A binder for this site has to cover exposed nonpolar side chains while accommodating the acidic, basic and amide groups around them, on a surface made of loops, strands and helices. The target is the Homologous-pairing protein 2 winged helix domain-containing protein from Diploscapter pachys, and the binder is an 81-residue minibinder. Every structure and binding effect described here is predicted by computation, not measured.

Target sequence: MAKAALEQKAMTAVPQYLIDQNRPYSPIDIYNNLHQEFGKTLIVKALEAAVTAGKIKEKAVGKQKIYYANQENFENSDDSALGEYDAKIGELSETVTHLNNEYKELDKELKTLIADETTENLKFTLQIMTNRSKAMEERCATLEAGRNTDVESESKQLAVKESTINKVLKTRKRLASDMFNSIRENSMLTKKALVESLGIEVEKDEI

Starting binder sequence: RRRRLPGVFVDSWLDADGRYRSYAVFDRRGRILLWFRVRLDDDRDLWFRASDVFVSDDAADLIGEVRLTRDGTVYVYAAAR

Here is the predicted structure of the unmutated complex.
């Protein structure tokens, strides 16, 4: 009696599960999906009875044997609902097309914004690097100017003193030359001999 | 030249043992056209001839091939005329 009750329950539950799910399942899948309430042998027995009764179909697909709800009911019971689904599919297809077009436009805008931000970032980075380069050039110029100002200031002072000394030296050389020529006119000596005689130093450029 | 078949739906689920993913292709009426399953650790781009995986005799007239991409997308291609 308990076995007969369990068997009747399986004979109803197993095909109903396949009808409710409308998916191909193996007996092992059915066994596990029904939480092992019915033994595997009973599941197979229920499947075979349901196939014989025409409630479900059996198909060998490759090495697998699967069971699924009888598909003939969909032909007869779905005709009016199919018309509604076709209308919904058309509506959804238009919506998907619209959303795809909107997505493409937003993606194009995003890529433009990313490119603009990348260009702006590159411009900003270039500006930073340019400012650093100018700052480093100014620092180098300041260090060179500081170094050159000390040396250049001393060099300018030395140049002024040198110019002054050269003017004095030219004046003294002119005076010495005048005196020398005056002595020469009186002594009849050669210029070279007189220079040696008087001990006058001659700079490199005056001879 | 492959032509995609419009008006079909694809469903997938894990098998009870958790090692395979099953796929089924349905027509607009909810009829099962094809079934196949793939190991979860198989990450190849797979091709099936409908004759190898079809459930309904109608599938042989409608579907030539099915492709399963690595990312889990199923493409259903119409039978050659």
């Amino acid at each position: 009696m308990a076995k007969a009750a369990l068997e009747q329950k399986a004979m109803t539950a197993v095909p109903q599960y396949l009808i409710d799910q409308n998916r191909p399942y193996s007996p092992i899948d059915i066994y596990n999906n029904l939480h092992q309430e019915f033994g595997k042998t009973l599941i197979v027995k229920a499947l075979e009875a349901a196939v014989t009764a025409g409630k479900i179909k059996e198909k060998a697909v490759g090495k697998q044997k699967i069971y699924y709800a009888n598909q003939e009911n969909f032909e007869n019971s779905d005709d009016s609902a199919l018309g509604e689904y076709d209308a919904k599919i058309g509506e959804l297809s238009e919506t998907v097309t619209h959303l795809n077009n909107e997505y493409k436009e937003l993606d194009k805008e995003l890529k433009t914004l990313i490119a603009d931000e990348t260009t702006e970032n590159l411009k900003f980075t270039l500006q930073i690097m340019t400012n650093r380069s100018k700052a480093m050039e100014e620092r180098c110029a300041t260090l060179e100017a500081g170094r050159n100002t000390d040396v250049e200031s001393e060099s300018k002072q030395l140049a002024v003193k040198e110019s002054t000394i050269n003017k004095v030296l030219k004046t003294r050389k002119r005076l010495a030359s005048d005196m020398f020529n005056s002595i020469r006119e009186n002594s009849m000596l050669t210029k070279k001999a007189l220079v040696e005689s008087l001990g006058i130093e001659v700079e490199k450029d005056e001879i | 030249r492959r032509r995609r078949l419009p008006g079909v739906f694809v469903d997938s689920w894990l098998d009870a043992d958790g090692r395979y993913r099953s796929y089924a292709v349905f027509d607009r009426r909810g009829r099962i056209l094809l079934w196949f399953r793939v190991r979860l650790d198989d990450d190849r781009d797979l091709w099936f001839r409908a004759s190898d995986v079809f459930v309904s005799d109608d599938a042989a007239d409608l579907i030539g091939e099915v492709r399963l991409t690595r990312d889990g997308t199923v493409y259903v291609y119409a039978a050659a005329r």

In the starting model, binder W13, I32 and W35 gather around target P24, and binder V55 rests on target Y68. Binder D11, R28 and R31 form salt bridges with target R23, D86 and E75, respectively, while binder D15 lies near the like charge of target D29. Each trial applies swaps to the running best, initially this design.

Trial 1 combines W13→Y and V55→W, which make the predicted interaction neither stronger nor weaker. On the binder's first strand, Y13 keeps tryptophan's contacts with target R23 and Y25 and trades packing on P24 for a hydrogen bond to its backbone. In a binder loop, W55 leaves target Y68 and only grazes K59, but binder F54 reaches Y68 as the pose shifts. These exchanges may roughly cancel, and the starting design stays.

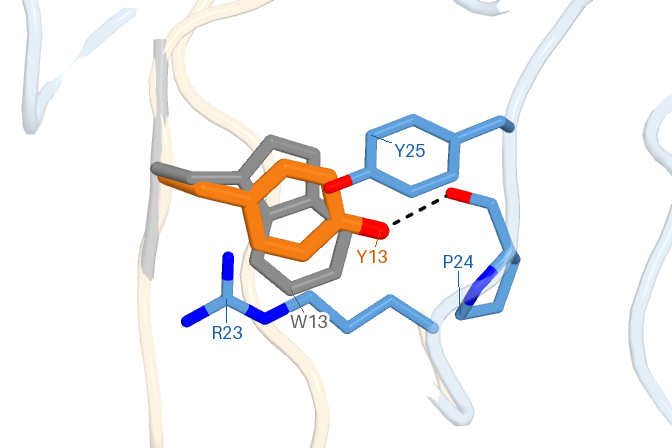
W13→Y beside target R23, P24 and Y25, with the old side chain gray, the new one orange and target residues blue. Here and below, any dashes link polar atoms that lie close in one sampled model; the text follows the consensus of the predictions, so the two can differ.

Trial 2 tests the loop swaps D15→Y and R29→W, and predicted binding deteriorates. Binder Y15 removes the like-charge pairing, lies against target S26, D29 and Q64, and hydrogen-bonds to Q64. Binder W29 settles on target L82, which arginine only brushed. Both changes look favorable locally, so the contacts do not explain the decline. Neither is kept.

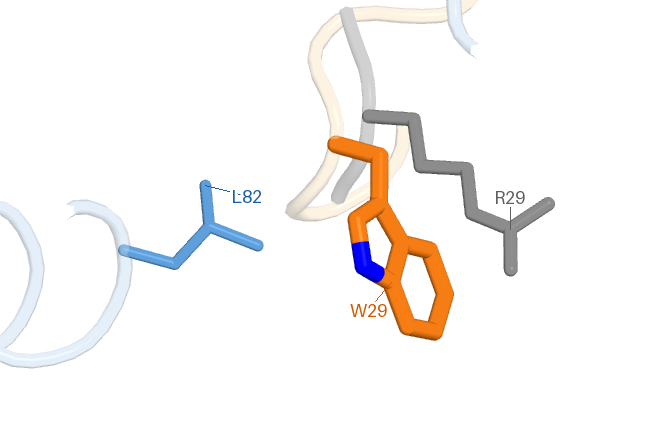
R29→W with target L82.

Trial 3 places F9→R, R31→M and W35→N in the binder, likely a far poorer binder than the running best. No reliable complex emerges. Binder F9 had no steady contact, but R31 paired with target E75, and W35, on the third strand, covered target P24, V61, Q64 and I66. Methionine cannot form a salt bridge, and asparagine offers little of an indole's nonpolar surface. Either loss could matter, as could a disturbed fold.

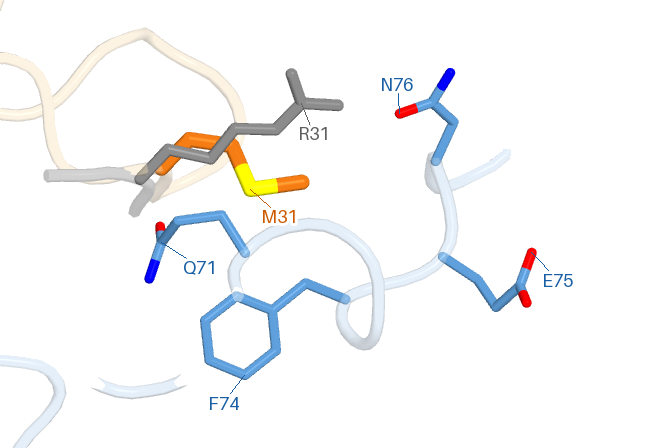
R31→M with target Q71, F74, E75 and N76.

In trial 4, following R28→K, I32→L and F54→N, the binder is predicted to bind much more weakly. Its placement becomes uncertain, leaving only the old contacts to interpret. Binder I32 sat against target N22, R23, P24, Y68 and Q71, with a backbone hydrogen bond to Q71. Leucine branches farther from the backbone and may fit that niche poorly. However, lysine also alters the group that paired with target D86, and asparagine removes a ring at the edge of target K59 and V61.

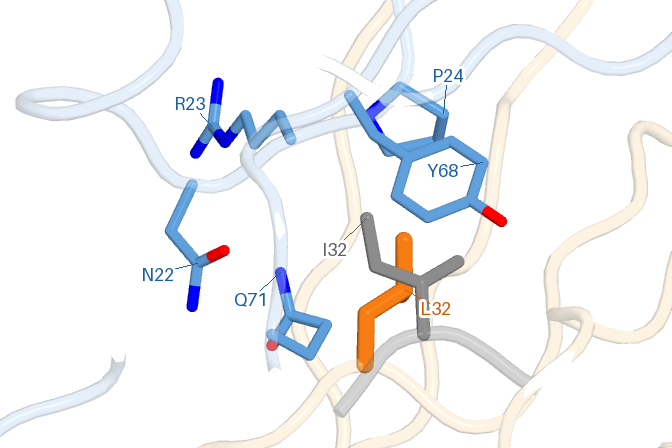
I32→L with target N22, R23, P24, Y68 and Q71.

The trial 5 variant, F9→M, R28→L and I32→L, is a strongly affinity-reducing change in the model. Again the binder finds no dependable position. Binder residue 9 had no stable partner, whereas L28 gives up the charge that complemented target D86. The recurrence of I32→L casts suspicion on it, although binder R28 is also replaced both times. The starting design remains the running best.

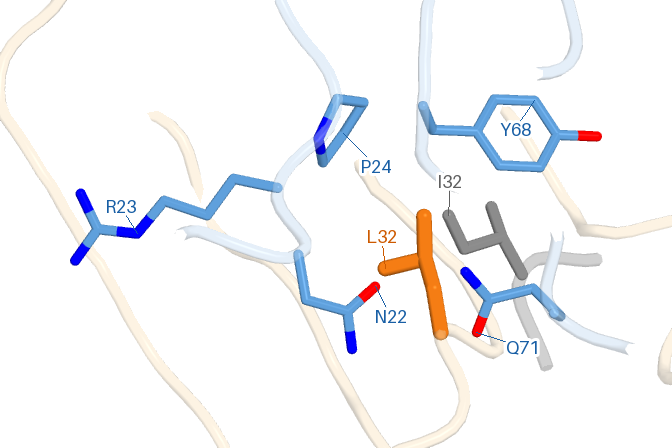
I32→L among target N22, R23, P24, Y68 and Q71.

Trial 6 introduces F26→Y and L68→V, which make the predicted interaction stronger than that of the running best. On the binder's second strand, F26 hardly reached target N22. Tyrosine lies against that residue and hydrogen-bonds to its backbone, plausibly through the added hydroxyl. Binder position 68 has no steady target contact before or after, so Y26 is the likelier cause, though an indirect effect of V68 is possible. The pose shifts, and both swaps are carried forward.

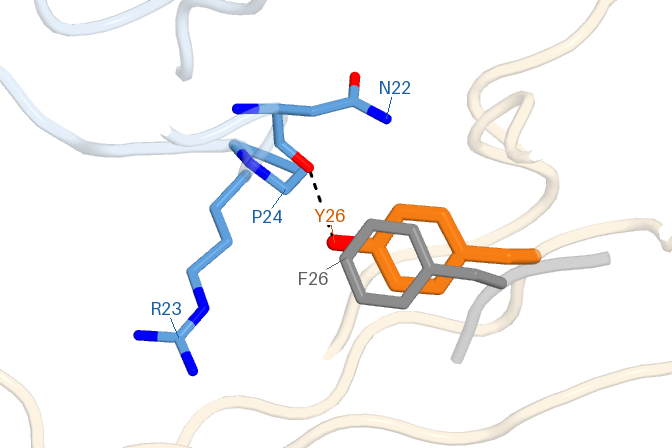
F26→Y with target N22, R23 and P24.

Trial 7 changes three loop positions with A16→E, R28→T and V55→A, and predicted binding deteriorates sharply. Binder E16 still touches target N32 but loses alanine's packing and backbone hydrogen bond with D29, perhaps through repulsion between the acids. Binder R28, which in the running best lies on target L82, becomes a threonine with no lasting contact. Binder A55 exchanges packing on target Y68 for a backbone hydrogen bond to K59, and binder W13 slips off target P24. The swaps are dropped.

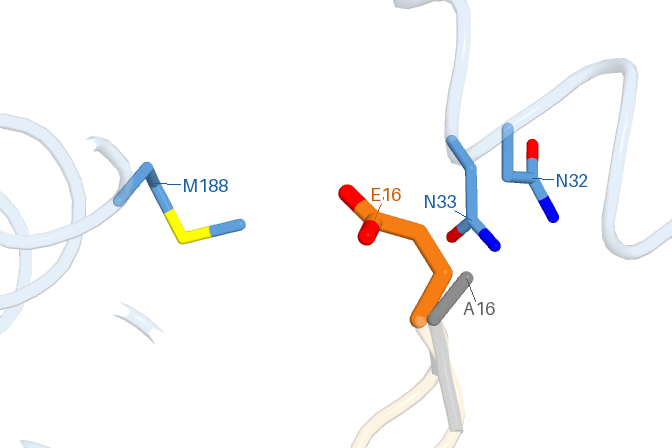
A16→E with target N32, N33 and M188.

Trial 8 puts R29→A and R31→Q in one binder loop, giving what is likely a much poorer binder. Binder R29 rested on target N76, while alanine merely skims F74. Binder Q31 keeps arginine's contact with target F74 and adds packing and a hydrogen bond at Q71. That gain would not suggest so large a decline. Removing positive charge near acidic target E75 may contribute, as may a shift that takes binder W35 off target V61. The trial 6 design stands.

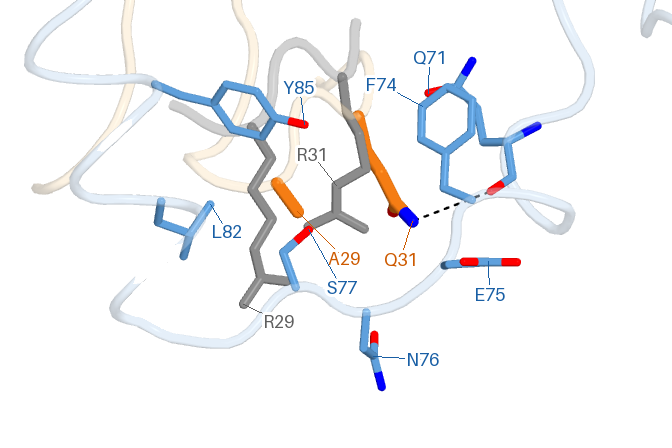
R29→A and R31→Q with target Q71, F74, E75, N76, S77, L82 and Y85.

In trial 9, following D11→N, D15→Y and F54→M, the binder is predicted to bind more strongly. Binder F54 contacted only target K59, whereas flexible methionine reaches P24, K59, V61, I66 and Y68, a largely nonpolar patch suited to its side chain. Binder Y15 replaces the like-charge pairing at target D29 with packing and hydrogen-bonds to S26 and Q64. Binder N11 gives up the salt bridge to target R23.

In the shifted pose, binder S56 takes over from V55 on target Y68, and binder D57 forms salt bridges with target K57 and K59. All three swaps are carried forward. None can be credited alone, and D15→Y also appeared in the weaker prediction of trial 2.

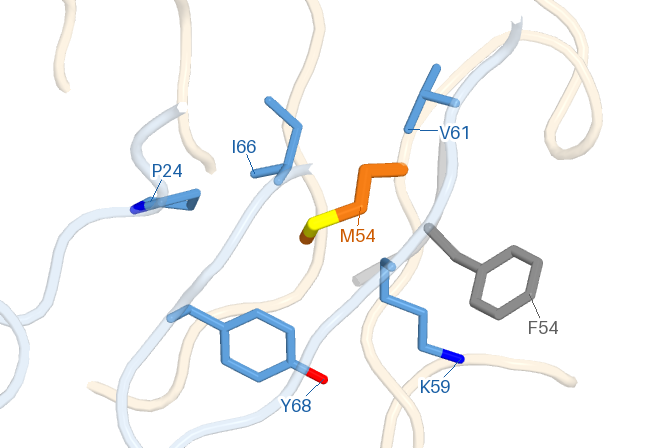
F54→M with target P24, K59, V61, I66 and Y68.

The trial 10 variant, R29→I, G30→A and I32→L, reduces predicted affinity severely. The model cannot settle on a complex. In the running best, binder R29 lies along target S77 and L82 and hydrogen-bonds to the S77 backbone, while binder G30 uses its backbone to bond with target N22. Isoleucine lacks arginine's reach and donor groups, and alanine may restrict the loop's conformation. I32→L again accompanies a large loss without being isolated.

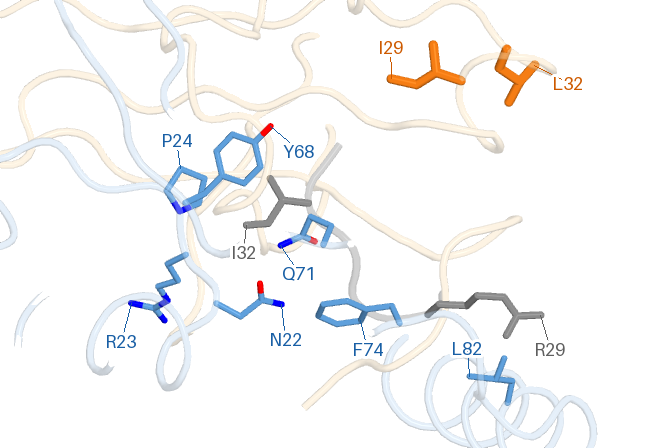
I32→L and R29→I with target N22, R23, P24, Y68, Q71, F74 and L82.

Trial 11 applies R37→V, M54→F and V55→A, making the predicted interaction far weaker than that of the running best. Restored binder F54 only grazes target K59, abandoning the patch that methionine filled. Binder V37 gains contact with target V61, where arginine had only skirted Q64, and A55 loses a marginal contact with K59. Binder Y15 also leaves target S26 and D29. The result is consistent with methionine fitting better than a rigid ring, and the swaps are discarded.

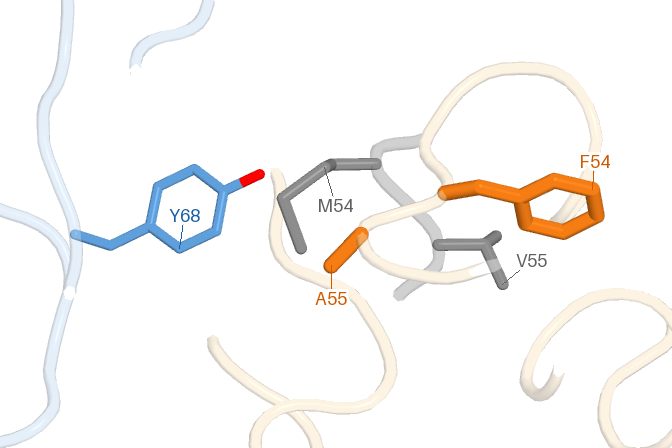
M54→F and V55→A with target Y68.

With N11→D, V55→G and S56→D in trial 12, predicted binding deteriorates greatly. Binder D11 recovers its salt bridge with target R23, and G55 makes a backbone hydrogen bond to target K59. However, binder D56 loses serine's contact with target Y68, and Y15 loses its hydrogen bond to target S26 and its packing on D29. A loosened loop with an added charge may disturb the pose more than the recovered salt bridge can offset.

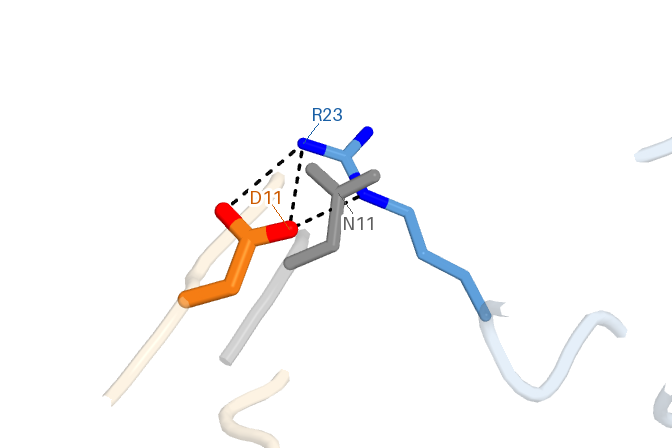
N11→D with target R23.

Trial 13 brings V53→P, M54→A and D57→F into the binder, likely a poorer binder than the running best. Binder A54 is too short to fill the patch, and F57, in the first helix, takes its place on target P24, K59, I66 and Y68. This costs aspartate's salt bridges to target K57 and K59. Binder P53 trades slight contact with target V61 for a backbone hydrogen bond to K59. Substitute packing apparently does not make up for the losses, and the trial 9 design stays.

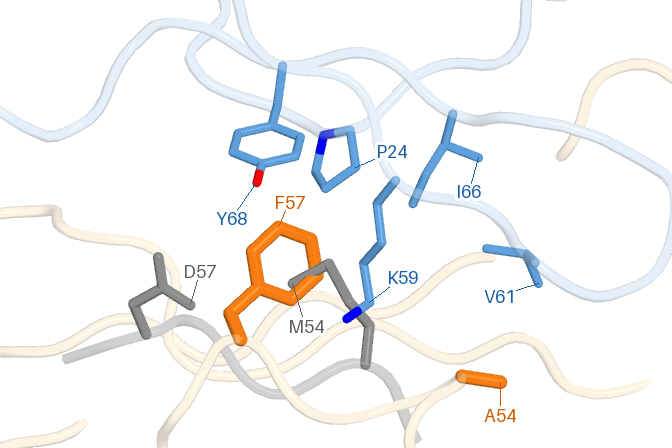
D57→F and M54→A with target P24, K59, V61, I66 and Y68.

In trial 14, following Y26→D, V53→D and D57→W, the binder is expected to bind far more weakly. No trustworthy arrangement is found. Binder D26 lacks the ring and reach that tyrosine used at target N22, and W57 cannot neutralize target K57 and K59. Binder D53 adds a charge where valine bordered nonpolar target V61. Any of these could contribute.

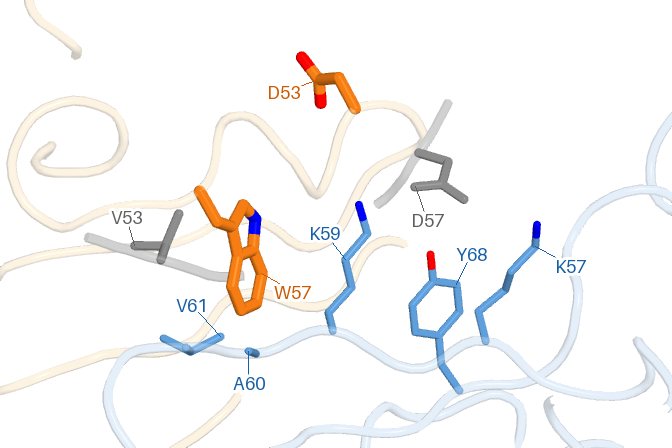
D57→W and V53→D with target K57, K59, A60, V61 and Y68.

The trial 15 variant, Y26→W and D57→N, lowers predicted affinity. Binder W26 preserves the hydrogen bond to the target N22 backbone but packs against R23 instead. Binder N57 hydrogen-bonds to target K59 yet loses both salt bridges, and binder M54 withdraws from target P24, K59 and V61. The charge at binder position 57 may help hold methionine in place, although the larger ring at 26 could also drive the shift. Neither swap is kept.

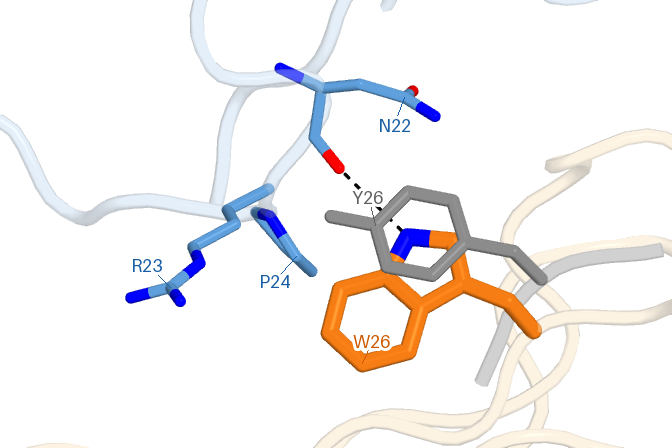
Y26→W with target N22, R23 and P24.

The best design overall is that of trial 9, carrying D11→N, D15→Y, F26→Y, F54→M and L68→V. It is predicted to bind far better than the start, with a confidently modelled interface.

Final binder sequence: RRRRLPGVFVNSWLYADGRYRSYAVYDRRGRILLWFRVRLDDDRDLWFRASDVMVSDDAADLIGEVRVTRDGTVYVYAAAR

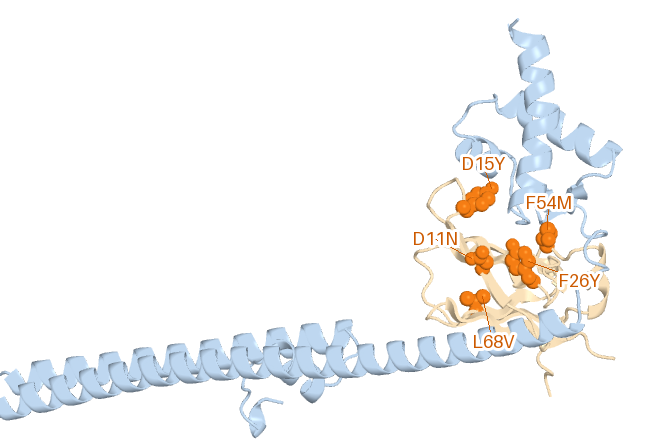
The final complex, with the target pale blue, the binder pale orange and side chains that differ from the start as orange spheres.

The predictions favor nonpolar coverage around target P24, I66 and Y68, supplied by isoleucine at binder position 32, tryptophan at 35 and methionine at 54, with an aromatic ring at 13 against target R23 and Y25. At the margins they favor rings that can hydrogen-bond: binder Y26 at target N22 and, in the final combination, binder Y15 at target S26 and Q64. They also favor aspartate at binder position 57, opposite target K57 and K59, small residues at binder 16 and 30, whose backbones bond to the target, and arginines at binder 28, 29 and 31. The salt bridge to target R23 appears dispensable.

Because every trial combines swaps, these preferences remain inferences. The predictions argue against leucine at binder position 32, acids near target D29, removing the loop arginines or the charge at binder 57, and replacing binder M54 with a short side chain or a rigid ring.